Designing a Minibinder Against a Rhodococcus Thioesterase

The starting design is a 65-residue minibinder that lays its second helix and first strand against the N-terminal helix of a thioesterase from Rhodococcus.

Target sequence: MLMALRTARTFLRARKADPVRPHETVHTPFRVAVADLDAAMHMNNGRYLTILDLGRFELFVRTGLWQVLRRHRWQTVVVVQTATYHRSLRHRQQFDVATRLLGTDARNLYVEQHVTVDGASSARAVIGLRVLDRDGRSVPPDTVAQTFPALTDLPDLPDWVHDWAQNVRAAHAS

Starting binder sequence: MTPLEEIRDLARRLARADDADEAENLFGRLVMAIAQLPAVKDVDHDFSRDEDGNPTIELEVTLRD

The two are predicted to dock like this:
């Protein structure tokens, strides 16, 4: 388990926090540690993705989605993502990961994430997640919604996200 | 493996850990496993390194009523 102690801290904080609605934004605070840095002494781009995982974990705990996943022995995997980096993070900077459910298409859940320092954008991401059952088979969002009906309350997925995900699939299918 | 068997296994491995990074990982996994127990309300935990770089661990578990 990568960053196991950060994961445990995130879980314990999320359990104590008030539940949130799926469309609401969850804020997960972090501080840049030496282990997060690359040779240039700014946060490694791969580390950003792992930190974003923790933001999504807090969202899942506080929305109740994590309990649904555990009850059915389902898991999520990232199948497509886009990230834009605006400013490097440096040692000892405190930063915030803002996370919210964005919507679904026929196959995936989508999550929007923003990394900020003192209100200034450091990175933005949209993450496409697939739900898998214990046999590794895809569980479509309509099936997830049968036991987590809050998914039906999300707004329509932005057109650009829908188009982006389809374009990536089409490019890799050829 | 049952939740208690997992906790026991993690605790044994933590006691035998050769380096502080391994100990930190095992401690994090141990805290997470304990926090998932239905009877557990909270886990107060600390991991730090002493002057010689050796792990210092504190753990206090609060149970539900």
């Amino acid at each position: 388990m990568l960053m196991a102690l950060r994961t445990a801290r995130t879980f314990l904080r999320a359990r104590k926090a008030d539940p949130v609605r799926p469309h609401e934004t969850v804020h997960t605070p972090f501080r840049v540690a030496v282990a997060d840095l690359d040779a240039a002494m700014h946060m490694n781009n791969g580390r950003y993705l792992t930190i974003l995982d923790l933001g999504r974990f807090e969202l899942f705990v506080r929305t109740g989605l994590w309990q649904v996943l555990r009850r059915h022995r389902w898991q999520t995997v990232v199948v497509v993502q886009t990230a834009t980096y605006h400013r490097s993070l440096r040692h000892r900077q405190q930063f915030d990961v803002a996370t919210r459910l964005l919507g679904t298409d026929a196959r995936n859940l989508y999550v929007e994430q923003h990394v900020t320092v003192d209100g200034a954008s450091s990175a933005r991401a949209v993450i496409g997640l697939r739900v898998l059952d214990r046999d590794g088979r895809s569980v479509p969002p309509d099936t997830v919604a049968q036991t987590f009906p809050a998914l039906t309350d999300l707004p329509d997925l932005p057109d650009w996200v829908h188009d982006w995900a389809q374009n990536v699939r089409a490019a890799h299918a050829s | 493996m049952t939740p208690l068997e997992e906790i026991r296994d993690l605790a044994r491995r933590l006691a035998r850990a050769d380096d502080a990074d391994e100990a930190e990982n095992l401690f994090g996994r141990l805290v997470m496993a304990i926090a998932q127990l239905p009877a557990v309300k909270d886990v107060d935990h600390d991991f730090s390194r002493d002057e010689d770089g050796n792990p210092t661990i504190e753990l206090e578990v609060t149970l539900r009523d």

The binder's helix covers a largely hydrophobic surface formed by target M1, L5, A8, F11 and L12, while its strand reaches the positively charged target R15 and K16. All structures and binding effects here are computed, and it would take experiments to confirm them. Each step mutates the incumbent, the best binder so far.

Q: Binder Q36, on the second helix, touches target F11 and hydrogen-bonds to target R70. What does Q36L do?

A: It is predicted to bind better and becomes the incumbent. Leucine gives up the hydrogen bond but touches target W66 as well as F11, suggesting that this aromatic patch favors a nonpolar partner.

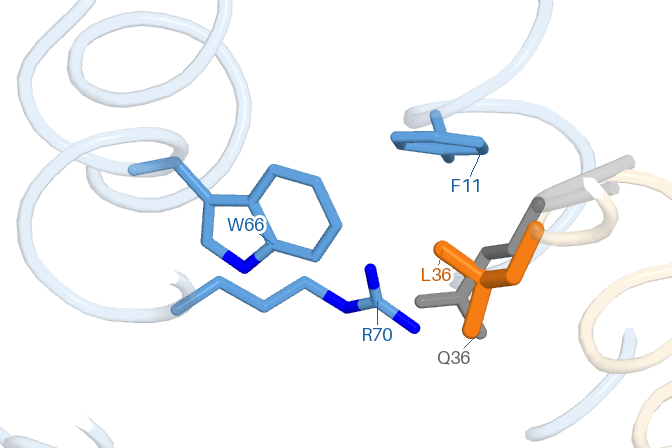
Q36L beside target F11, W66 and R70, with the old side chain gray, the new one orange and target residues blue. Here and below, any dashes link polar atoms that lie close in one sampled model; the text goes by what most predictions agree on, which may be fewer bonds.

Q: Binder G28, on the same helix, only grazes target A4, L5 and A8. How does G28Y fare?

A: Computed binding goes down. Tyrosine reaches target L5 and R9, but binder E24 and F27 lose target L5, and binder V31 loses target A8. The ring probably crowds the two helices.

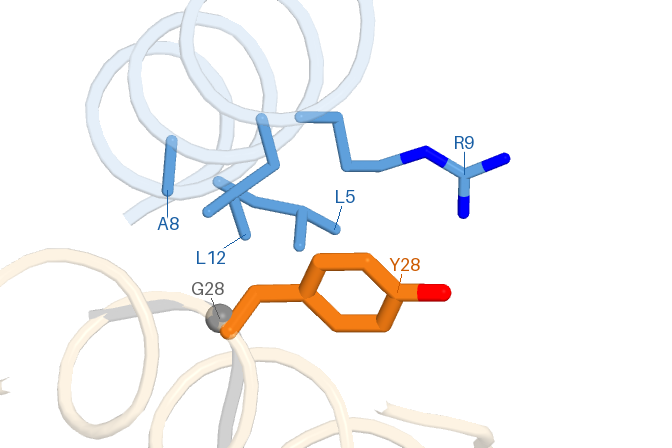
G28Y near target L5, A8, R9 and L12, with the old binder laid onto the new pose.

Q: Binder N25, also helical, hydrogen-bonds to the backbone of target M1. What follows from N25D?

A: It is predicted to be tolerated, with no clear gain, so the incumbent stays. Aspartate touches target M1 without the hydrogen bond, which may therefore contribute little.

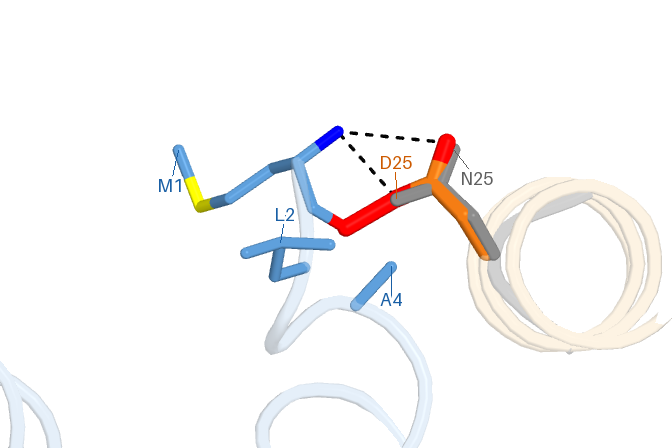
N25D beside target M1, L2 and A4.

Q: Binder A35, on the helix, touches target F11 and L12, and its backbone hydrogen-bonds to target R15. Binder D42, on the strand, forms a salt bridge with target K16. What about A35W+D42E?

A: The pair is predicted to bind far worse, and no reliable bound arrangement emerges. Since glutamate preserves the charge, tryptophan's bulk is the likelier cause, though the effects are not separated.

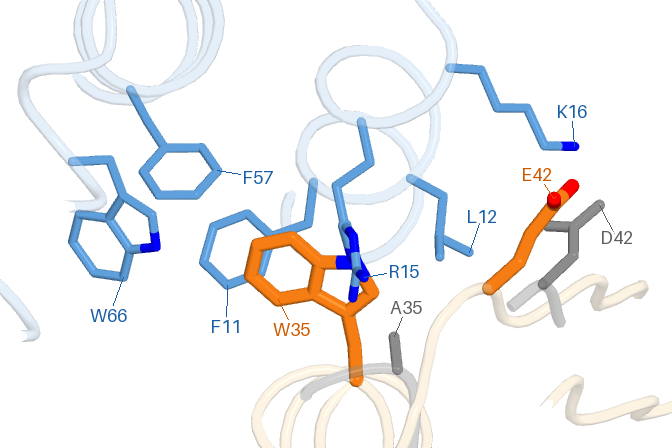
A35W+D42E among target F11, L12, R15, K16, F57 and W66.

Q: With those same contacts in play, what does A35E+D42T do?

A: Computed binding drops sharply, again without a dependable structure. Placing a charge against hydrophobic residues could be costly, as could removing a salt bridge.

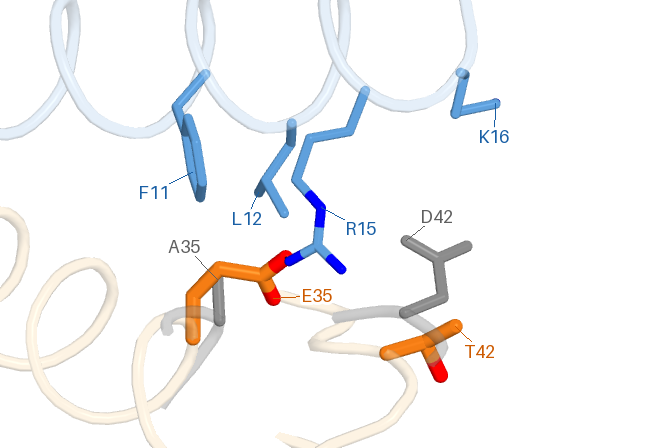
A35E+D42T beside target F11, L12, R15 and K16.

Q: Binder helix residues E24 and F27 rest against target L5, and the backbone of binder loop residue V40 hydrogen-bonds to target R15. How does E24W+F27E+V40W compare?

A: It underperforms badly in silico, leaving the binder's placement uncertain. Trading an aromatic ring for a charge beside target L5 may hurt, but either tryptophan could share the blame.

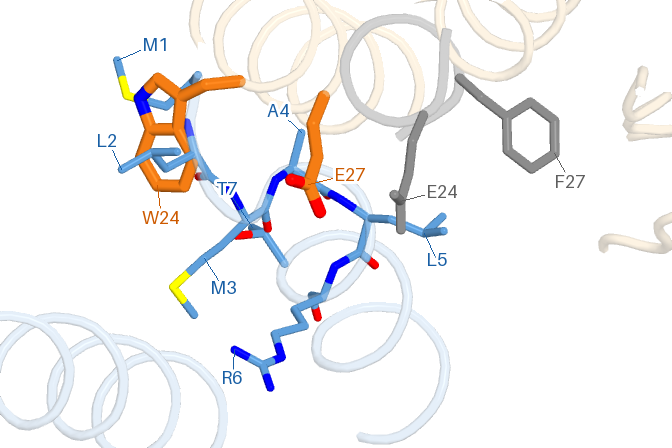
F27E and E24W near target M1, A4 and L5, with the variant laid onto the earlier design's pose.

Q: On the strand, binder H45 touches target R9, while binder S48 has no consistent partner. What happens with H45P+S48E?

A: Computed binding goes up, and both mutations are carried forward. Proline meets target L12, which binder A35 loses, and E48 still has no regular contact. Position 45 seems the likelier contributor, but neither mutation is tested alone.

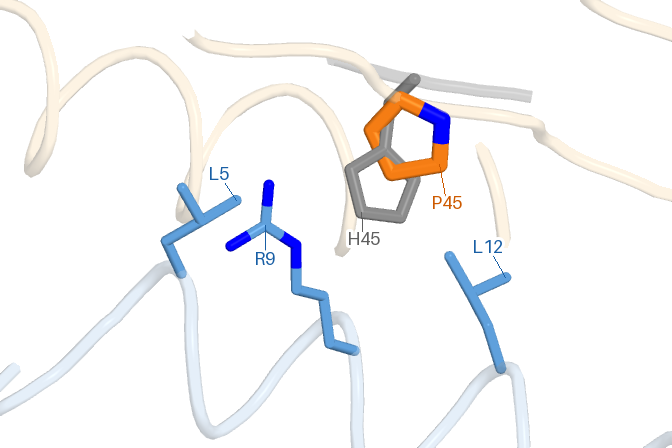
H45P beside target L5, R9 and L12.

Q: Binder P45 now sits against target L12. What does P45I bring?

A: It is predicted to be severely damaging. Isoleucine keeps that contact, and binder D44 gains a salt bridge to target K16, yet binder M32 loses target F57 and binder F47 loses target L5. Branching close to the backbone may disturb the surrounding fit.

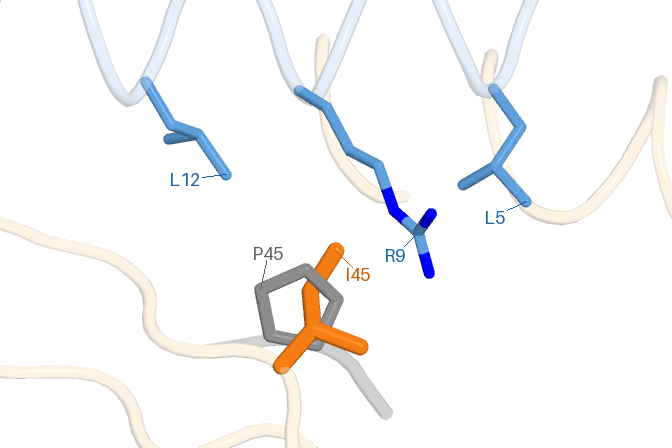
P45I beside target L5, R9 and L12.

Q: Binder A35 retains target F11 and its backbone bond to target R15. What is the effect of A35I?

A: Computed binding is essentially unchanged, and alanine stays. Isoleucine touches target F11, L12 and R15, and binder D42 pairs with target R15. Losses may offset this, as binder M32 leaves target F57 and binder V43 leaves target L12.

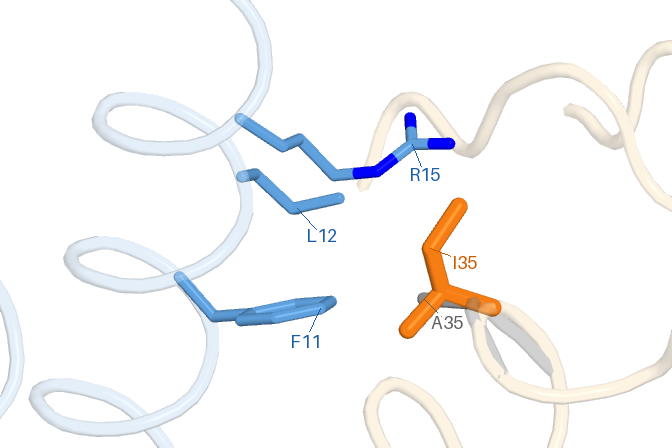
A35I beside target F11, L12 and R15.

Q: Binder A35 touches target F11, binder P45 touches target L12, and the backbone of binder strand residue K41 bonds to target R15. What about A35I+K41E+P45M?

A: It outperforms the incumbent in silico and replaces it. Methionine spans target L5, A8, R9 and L12, isoleucine meets target F11, L12 and R15, and glutamate keeps the backbone bond. Since A35I alone is neutral, the gain plausibly involves methionine's flexible reach, a negative charge near target R15, or the combination.

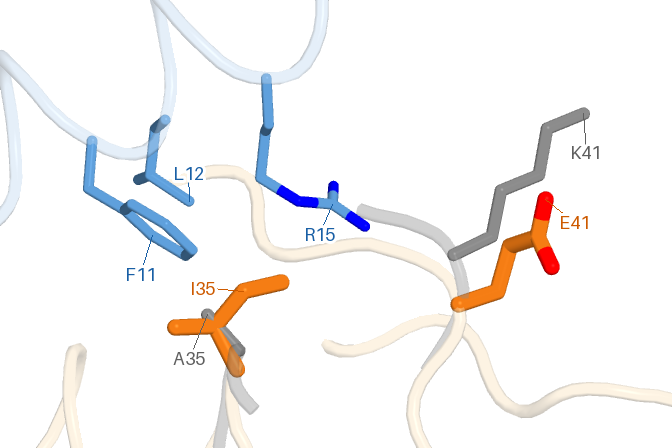
A35I and K41E beside target F11, L12 and R15.

Q: Binder N25 bonds to target M1, while binder I35 and M45 together cover the target helix from L5 to R15. What does N25D+I35A+M45E do?

A: The predicted effect is strongly negative. The binder shifts, D25 has no lasting contact, A35 meets target A8 and L12, and E45 retains only target L5. Because the other swaps are individually neutral in earlier backgrounds, a charge in methionine's largely nonpolar site is the main suspect.

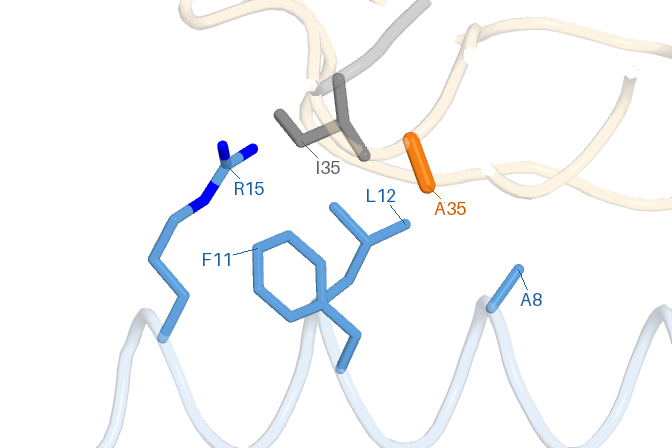
I35A beside target A8, F11, L12 and R15.

Q: Binder F47, on the strand, lies against target L5, and its backbone hydrogen-bonds to target R9. How does F47Q fare?

A: It is predicted to bind far worse, with no trustworthy placement. A polar amide probably cannot replace the ring's hydrophobic contact with leucine.

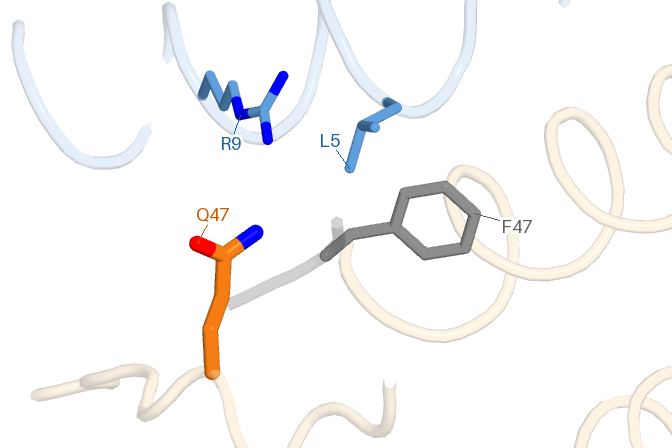
F47Q near target L5 and R9, with the variant laid onto the earlier design's pose.

Q: Binder D42 forms salt bridges with target R15 and K16, and its neighbor V43 brushes target L12. What comes of D42W+V43E?

A: Computed binding falls steeply, and the complex is poorly defined. Lost charge pairing, a new charge near leucine, or both may be responsible.

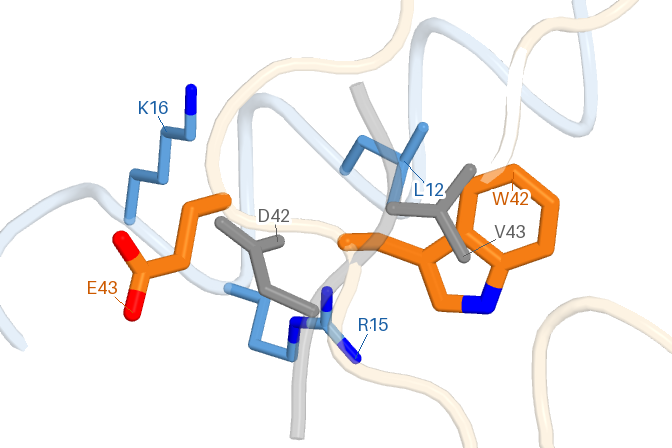
D42W+V43E beside target L12, R15 and K16.

Q: Binder N25 contacts target M1, binder I35 meets target F11, L12 and R15, and binder F47 engages target L5 and R9. What about N25V+I35Y+F47E?

A: It underperforms heavily in silico, without a credible bound structure. Given F47Q, losing phenylalanine could be enough, although tyrosine may also crowd position 35.

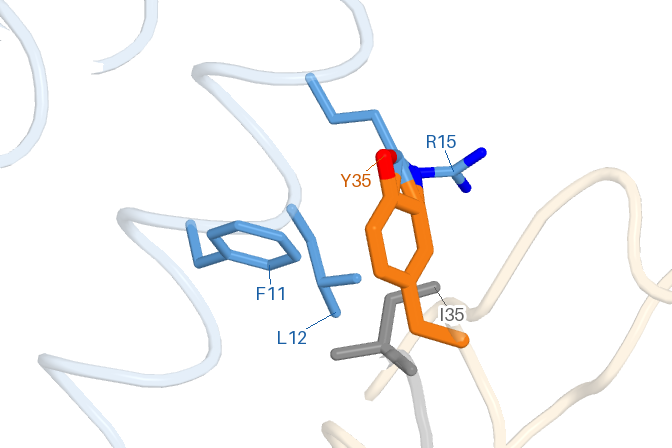
I35Y beside target F11, L12 and R15.

Q: Binder F47 presents an aromatic ring to target L5. What happens with the aliphatic side chain of F47L?

A: It is predicted to be highly damaging. Leucine makes no persistent target contact, suggesting that this position needs phenylalanine's reach or shape as well as its hydrophobicity.

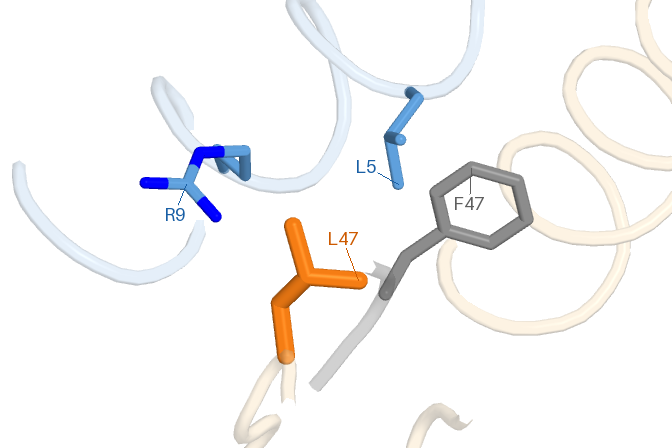
F47L beside target L5 and R9.

Q: Binder I35 and M45 line the target's first helix, and binder L36 touches target F11, W66 and R70. How does I35A+L36Q+M45F compare?

A: It is predicted to bind much worse. Alanine covers less, glutamine loses target W66, and phenylalanine keeps methionine's partners, though binder F47 loses its bond to target R9. Undoing Q36L probably contributes, and a rigid ring at 45 may too.

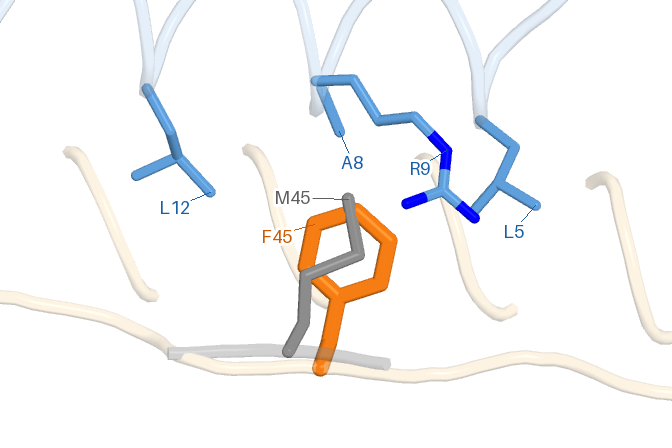
M45F beside target L5, A8, R9 and L12.

Q: Binder M45 stretches across target L5, A8, R9 and L12. What does M45Y alone do?

A: Computed binding goes down sharply. Tyrosine touches target L5 and L12 and hydrogen-bonds to target R9, but misses target A8, and binder D44 loses its salt bridge to target K16. The ring may adapt less readily than methionine.

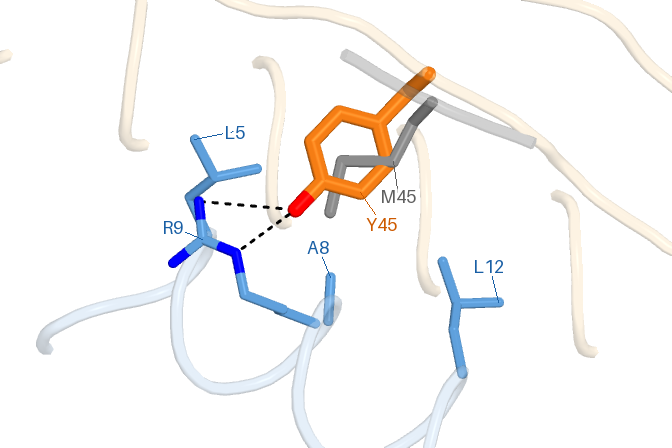
M45Y beside target L5, A8, R9 and L12.

Q: Binder N25 still bonds to the backbone of target M1. What does N25D do in this incumbent?

A: The predicted effect is neutral, and asparagine stays. Aspartate only skims target M1 and A4, again suggesting that the bond is dispensable.

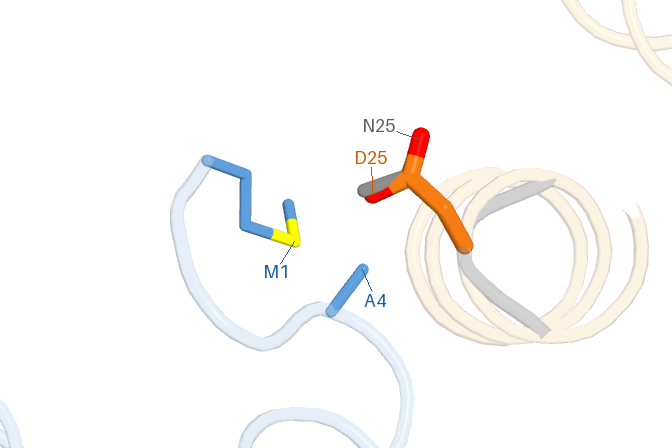
N25D beside target M1 and A4.

Q: With binder N25 bonded to target M1 and binder L36 against target F11, W66 and R70, how does N25S+L36F fare?

A: It is predicted to bind worse. Serine just brushes target A4, phenylalanine keeps leucine's partners, and binder R29 loses target M1 and A4. The contacts do not settle which mutation is responsible.

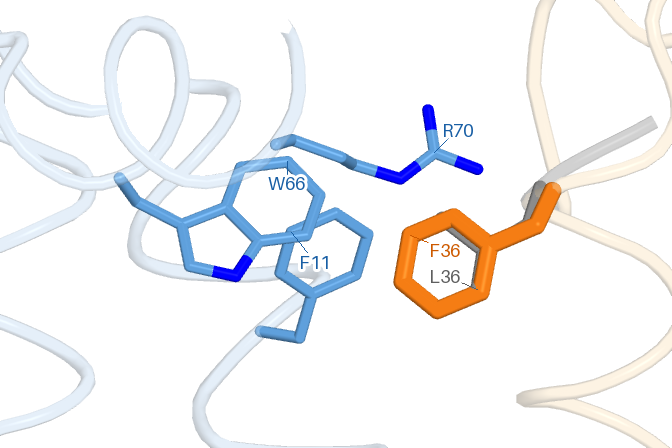
L36F beside target F11, W66 and R70.

The overall best design carries A35I+Q36L+K41E+H45M+S48E. It is predicted to bind far better than the start, with a confidently modelled interface.

Final binder sequence: MTPLEEIRDLARRLARADDADEAENLFGRLVMAIILLPAVEDVDMDFERDEDGNPTIELEVTLRD

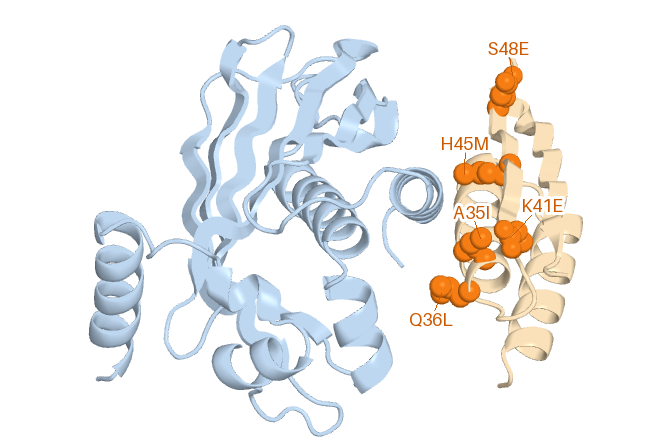
The final complex, with the target pale blue, the binder pale orange and side chains that differ from the start as orange spheres.

The predictions favor a closely fitted hydrophobic face along the target's first helix. On the binder, that means phenylalanine at 47 against target L5, flexible methionine at 45, and leucine at 36 against target F11 and W66, with binder F27, V31 and M32 completing the surface. Binder position 35 accepts alanine or isoleucine, 28 prefers glycine to tyrosine, and 25 tolerates aspartate. Acidic binder residues at 41, 42 and 44 plausibly complement target R15 and K16, although their individual contributions are untested.

The predictions argue against glutamine or leucine at binder position 47 and against isoleucine or tyrosine at 45. Less certainly, because the evidence comes from combined mutations, they favor keeping large rings away from position 35, new charges out of the hydrophobic face, and the salt bridges of binder D42 intact.